Nanobody variants against an Enterobacterales toxin

The starting design is a 126-residue nanobody that sits against a mostly helical face of a toxin from Enterobacterales, touching it with all three CDR loops. Every structure and binding outcome here comes from computation, not from experiment.

Target sequence: MYKLSELADEDIYNIASYTIRHFGVTQAKLYHENLAKVFELLAKNPELGAECNWICSDIRRFQYKKHGIYYITLSNDILISRVLHQSIDIDVQDFPEHE

Starting design: EVQLVESGGGVVQPGGSLRLSCAASGFTVSRSNMYWYRQAAGIERELIASIFASGNTDYVDSVKGRFTISRDNSENTMYLQMNSLRAEDTGLYYCAKTKPGFVGFLGSSNPEGFVWGQGTLVTVSS

This is the structural model for those sequences.
Amino acid sequence: MYKLSELADEDIYNIASYTIRHFGVTQAKLYHENLAKVFELLAKNPELGAECNWICSDIRRFQYKKHGIYYITLSNDILISRVLHQSIDIDVQDFPEHE
Amino acid sequence: EVQLVESGGGVVQPGGSLRLSCAASGFTVSRSNMYWYRQAAGIERELIASIFASGNTDYVDSVKGRFTISRDNSENTMYLQMNSLRAEDTGLYYCAKTKPGFVGFLGSSNPEGFVWGQGTLVTVSS
Repeated sequence: MYKLSELADEDIYNIASYTIRHFGVTQAKLYHENLAKVFELLAKNPELGAECNWICSDIRRFQYKKHGIYYITLSNDILISRVLHQSIDIDVQDFPEHE
Repeated sequence: EVQLVESGGGVVQPGGSLRLSCAASGFTVSRSNMYWYRQAAGIERELIASIFASGNTDYVDSVKGRFTISRDNSENTMYLQMNSLRAEDTGLYYCAKTKPGFVGFLGSSNPEGFVWGQGTLVTVSS
């Protein structure tokens, strides 16, 4: 099971908005459906992402197409912290604190 | 519990203005992603404006330049300023907040993933 941070929700919203404008609604729906499947996969197999301790303790990163999915493992699930385009400078990005 | 109450709808002439309010309880507006949707007769709800916890905003093309989403933290209220209203803006306007694990873009296809207000009716007619 996975949860989305408010920042991750905004990241996904922006991806969908961009995809609709440049490629159409059908492509945006397909990308979102596939992204959700990746989140479920990471929830079942949290070790698939590489450790990124230099960002925050306990954070992992999984590459999906042009985006890095950043997440932390909680006791029974994962929190998707950010979904950032691979060209984004990670050092200047905010990451939500987990609870 | 989380509740949303819309107000400010009414009847206006084309070219007129209205300001809608969404009073929130059970959570903090300034730290939440929130949305305005509208529903014309016989059509599913459509997303028209978004305001994010980050402060960023977004609009669908049909309302860009005419509508402005904002919030007032002291009142825990989100607003939609609607200017240059047209007949096609007629409809029932809802404010919305996503439940955990849902994405704000999908309110029309996944309404169960959202907390909605009761809606406020806007009628644009001569």

Numbering is sequential along each chain and follows no antibody scheme. Binder N33 and Y35 in CDR1 hydrogen-bond to target D9, and N33 also to E6. In CDR2, S54 and N56 hydrogen-bond to target E10, S50 and D58 to target Y13, and F52 lies against both. Framework L47 also meets Y13. In CDR3, V103 rests on target I12 and H32, and F105 on target Y13, A16 and I20. Each round makes replacements in the reference, meaning the best binder so far.

In round 1, N33P likely loses heavily to the reference on binding. The asparagine hydrogen-bonds to target E6, its backbone and D9, whereas the variant has no reliable pose. Proline cannot donate hydrogen bonds and may also distort the loop.

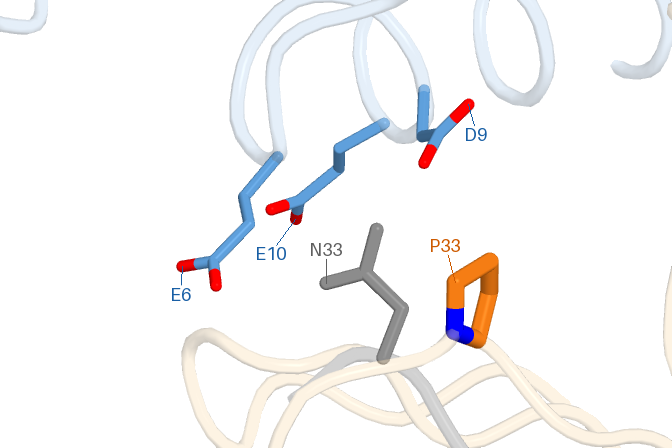
N33P beside target E6, D9 and E10, with the old side chain gray, the new one orange and target residues blue. These views use one predicted model apiece and draw its polar contacts as dashes; a bond that most other predictions lack is treated as absent in the text.

With F52N/L106Y in round 2, predicted binding goes down sharply. Binder F52 covers target E10 and Y13, while L106 only grazes target H32. The variant cannot be placed with confidence. Losing the ring at 52 is a plausible cause, but the replacements are not separated.

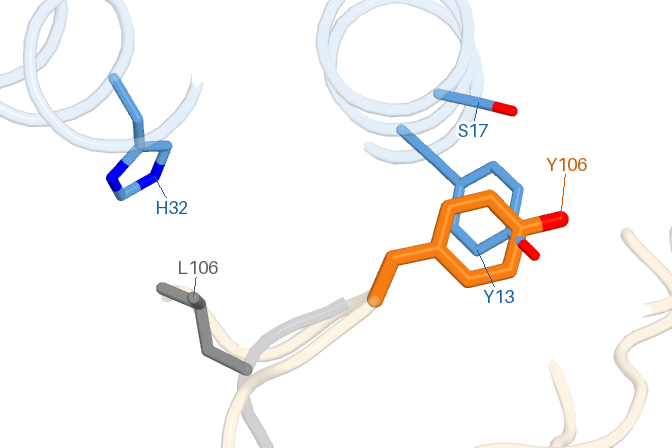
L106Y with target Y13, S17 and H32.

For F52Y in round 3, modelled association is disfavored relative to the reference. The binder adopts a different pose, with the ring leaving target E10 and Y13 for L41, N45 and L48. The original site may accommodate the added hydroxyl poorly.

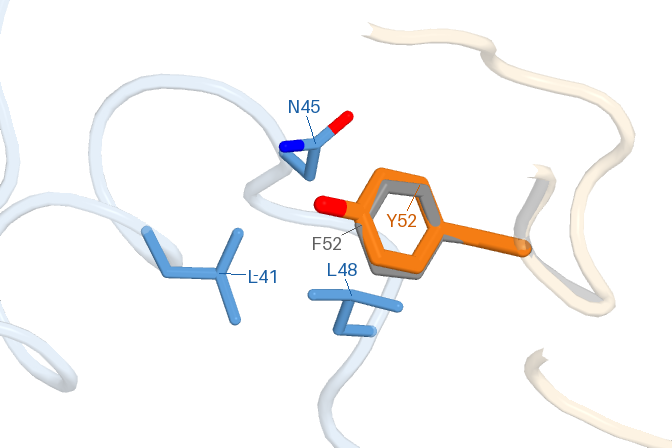
F52Y with target L41, N45 and L48.

Once S32G/N33Y is made in round 4, binding is expected to decrease greatly. Binder S32 only brushes target E6, but N33 holds both E6 and D9, and no dependable pose remains. Tyrosine may be too bulky to reproduce those hydrogen bonds, and glycine may loosen CDR1.

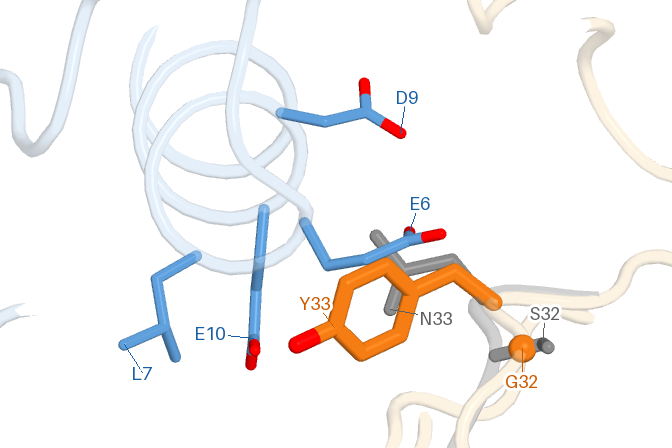
S32G/N33Y with target E6, L7, D9 and E10.

In round 5, S50K/S54R likely loses by a wide margin. The serines hydrogen-bond to target Y13 and E10 respectively, and the variant's placement is uncertain. Positive charge might seem suited to this acidic helix, but long side chains may not fit where serines do.

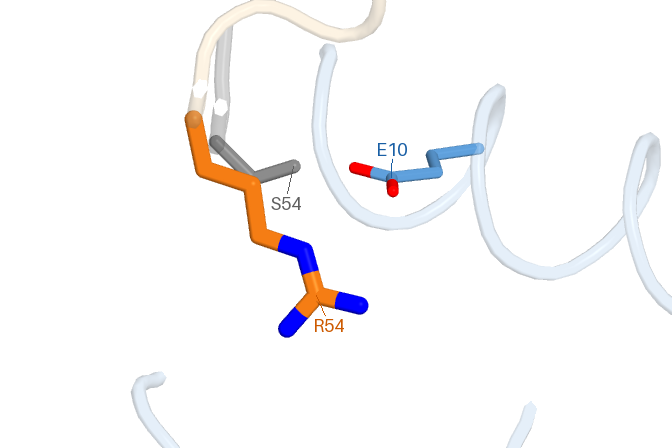
S54R with target E10.

With S50L/L106Q in round 6, computed binding falls steeply. Leucine cannot keep the hydrogen bond from binder S50 to target Y13, and glutamine puts a polar group near target H32. With no trustworthy pose, either could be responsible.

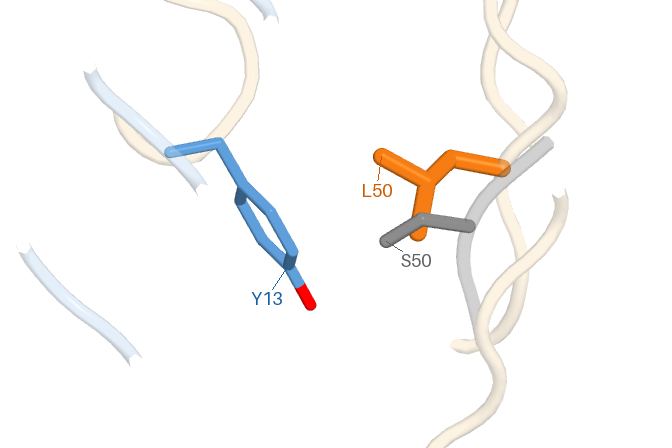
S50L with target Y13.

For N56D/F102Y in round 7, predicted association is less favorable than the reference's. Binder N56 hydrogen-bonds to target E10, and F102 lightly touches target L4 and D9. The new contacts are unresolved, though aspartate would plausibly repel E10.

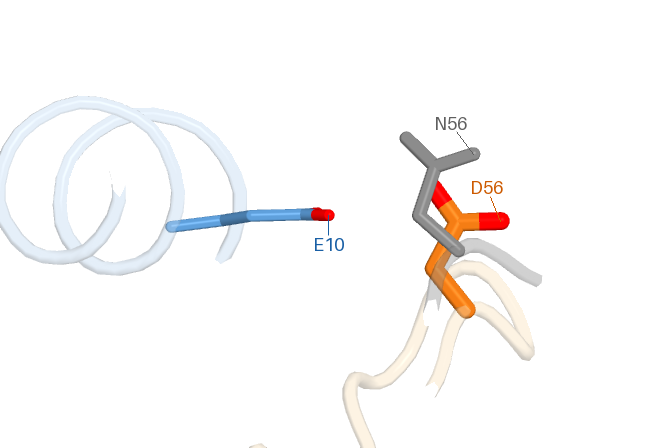
N56D with target E10.

Round 8 brings N33Y/F102E, and binding is expected to drop far below the reference. No clear pose emerges. The binder again gives up the asparagine that bonds to target E6 and D9, and a glutamate near D9 may add repulsion.

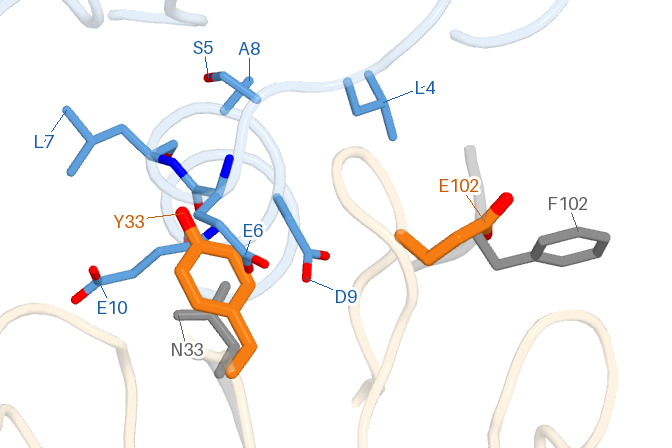
N33Y/F102E with target residues L4 through E10.

In round 9, S54G likely loses on binding. The serine hydrogen-bonds to target E10, while glycine keeps no consistent contact. As a lone replacement, it suggests that this small hydroxyl matters, although added flexibility could contribute.

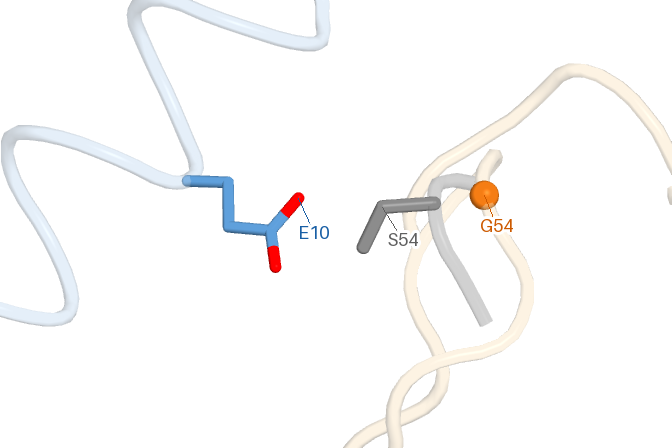
S54G with target E10.

With S54G/G101K in round 10, predicted binding goes down a long way. The hydroxyl facing target E10 is gone again, lysine replaces a glycine that skims target L4, and the pose becomes uncertain. The loss exceeds that of S54G alone, suggesting that lysine fits poorly at 101.

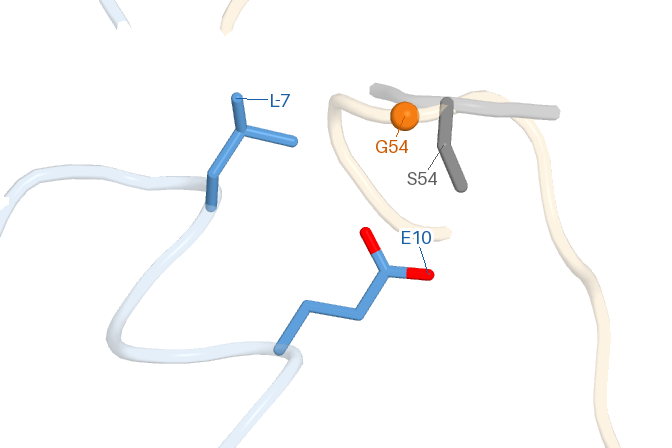
S54G with target L7 and E10.

For N33K/S54R in round 11, modelled association is disfavored. Short hydrogen-bonding partners of target E6, D9 and E10 give way to long cations, and the binder finds no convincing placement. Complementary charge apparently cannot substitute for fit here.

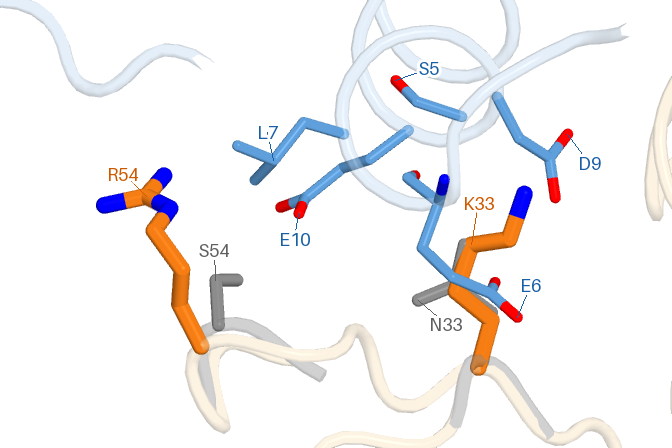
N33K/S54R with target S5, E6, L7, D9 and E10.

Once L106F is made in round 12, binding is expected to increase. Where leucine only grazes target H32, phenylalanine lies against A16, A28, K29 and H32. The larger ring probably fills space between the target helices that leucine leaves open. This variant becomes the reference.

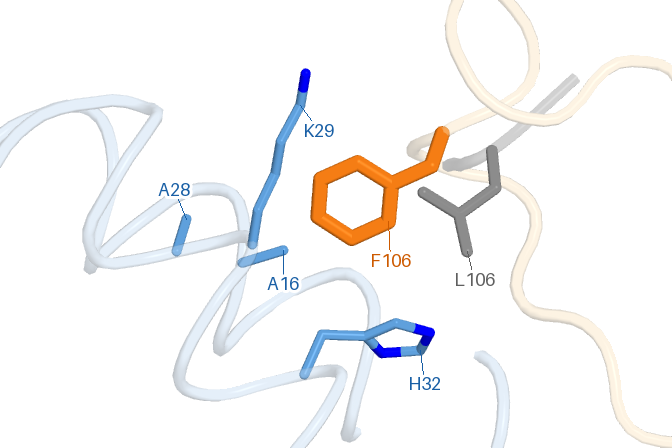
L106F with target A16, A28, K29 and H32.

In round 13, R31N/S32K likely ties with the reference. Binder position 31 hardly meets target E6 with either side chain. K32 sits more closely against E6 than serine does, and binder T98 gains a hydrogen bond to target D9. These added contacts bring no evident benefit, and the pair is not kept.

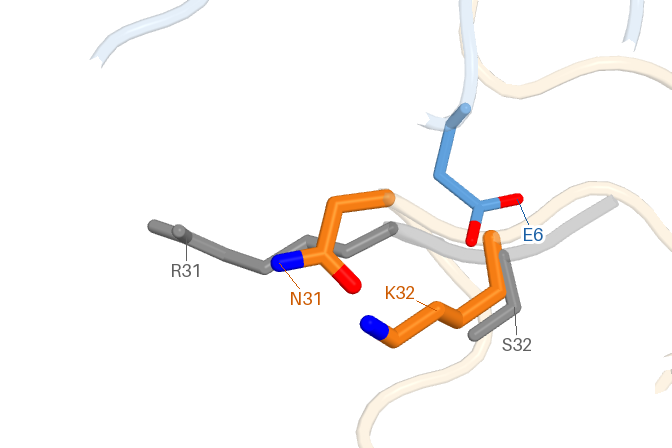
R31N/S32K with target E6.

With T98R/G107W in round 14, predicted binding goes up substantially. Threonine only brushes target D9, whereas arginine forms a salt bridge with it. Glycine has no lasting contact, whereas tryptophan lies along target Y13, S17 and I20.

The rest of CDR3 adjusts. Binder V103 gains a backbone hydrogen bond to target H32 and contact with A36, binder F105 leaves target Y13 and A16 for V25, and binder G104 loses a backbone hydrogen bond to target D9. Charge pairing and burial of the large ring may both help, and the replacements are carried forward together.

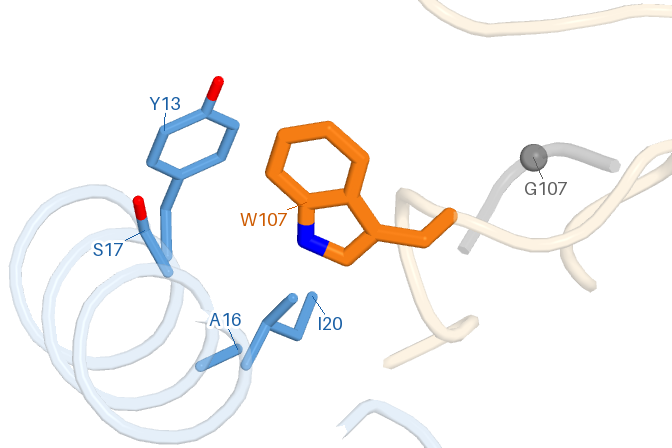
G107W with target Y13, A16, S17 and I20.

For D58E/F105Y in round 15, computed association is on par with the reference. Binder E58 stays against target Y13 but lacks the aspartate's hydrogen bond. Binder Y105 keeps target K29 and H32 and adds a backbone hydrogen bond to H32, but gives up V25 and A28. Binder R98 gains target L4 and E6, while binder F106 loses H32. The changes seem to cancel, and the reference stands.

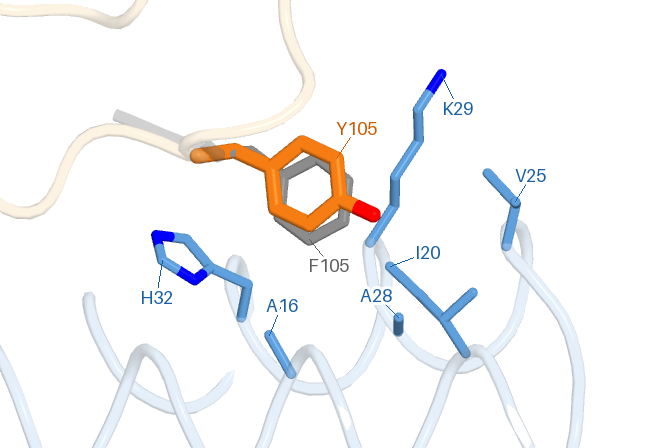
F105Y with target A16, I20, V25, A28, K29 and H32.

Round 16 brings Y35R/F106P, and binding is expected to rise above the reference. Binder position 35 trades a hydrogen bond to target D9 and contact with Y13 for a salt bridge to D9. Binder F106, by now against target Y13 and H32, becomes a proline that meets only Y13.

Binder R98 adds a salt bridge to target E6, rests on L4 and hydrogen-bonds to its backbone. Meanwhile, binder N33 loses a hydrogen bond to E6, S50 loses its bond to Y13, and L47 comes away from Y13. Stronger charge pairing or a stiffer CDR3 may outweigh these losses. Both replacements are kept.

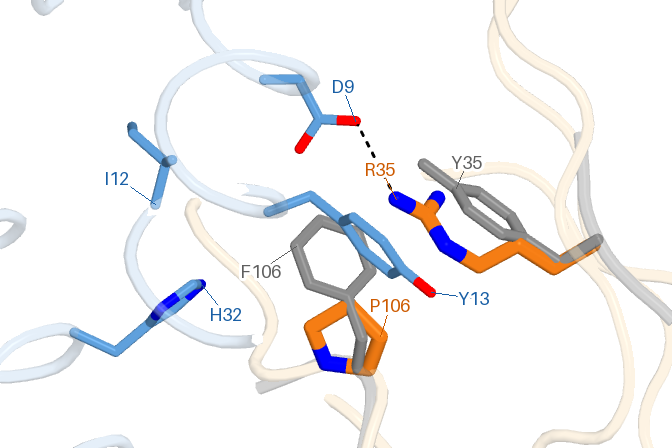
Y35R/F106P with target D9, I12, Y13 and H32.

In round 17, R31F/S108D likely ties on binding. Binder position 31 still only skims target E6, while D108 turns a faint contact with target K29 into a salt bridge. That bridge may be too exposed to water to add much, and neither replacement is kept.

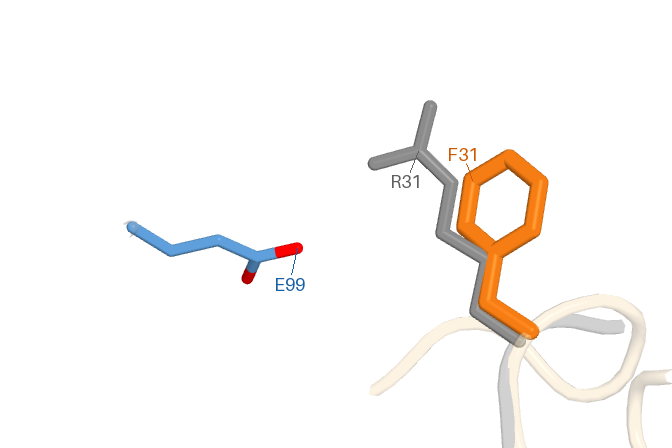
R31F with target E99.

The best design overall is the round 16 variant, which carries Y35R/T98R/L106P/G107W relative to the start. It has a confidently modelled interface and is predicted to bind far better than the starting design.

Final design: EVQLVESGGGVVQPGGSLRLSCAASGFTVSRSNMRWYRQAAGIERELIASIFASGNTDYVDSVKGRFTISRDNSENTMYLQMNSLRAEDTGLYYCAKRKPGFVGFPWSSNPEGFVWGQGTLVTVSS

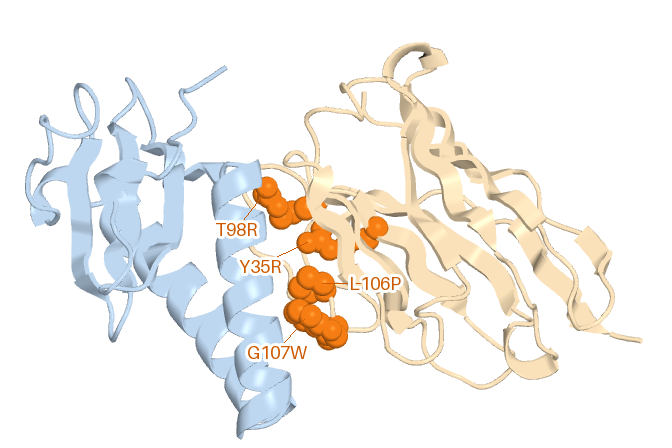
The final complex, with the target pale blue, the binder pale orange and side chains that differ from the start as orange spheres.

The predictions favor a binder that meets the target's acidic E6, D9 and E10 with a mix of short polar side chains and well-placed arginines. Binder N33, S54 and N56 supply hydrogen bonds, while R35 and R98 pair with target D9, and R98 also with E6. Around target Y13, the favored arrangement is binder F52, D58 and P106, with a large aromatic at 107 extending to target A16, S17 and I20. Nonpolar CDR3 residues cover the neighboring helix, V103 at target H32, A36 and F39, and F105 at target V25, A28, K29 and H32. The final replacements arrive in pairs, so their individual shares remain unknown.

The predictions disfavor proline at binder position 33, tyrosine at 52 and glycine at 54. Less directly, paired replacements argue against larger side chains at 33, 50 and 54, lysine at 101, and acids at 56 or 102 facing the target's own acids. The changes tried at 31 and 108 appear to offer little.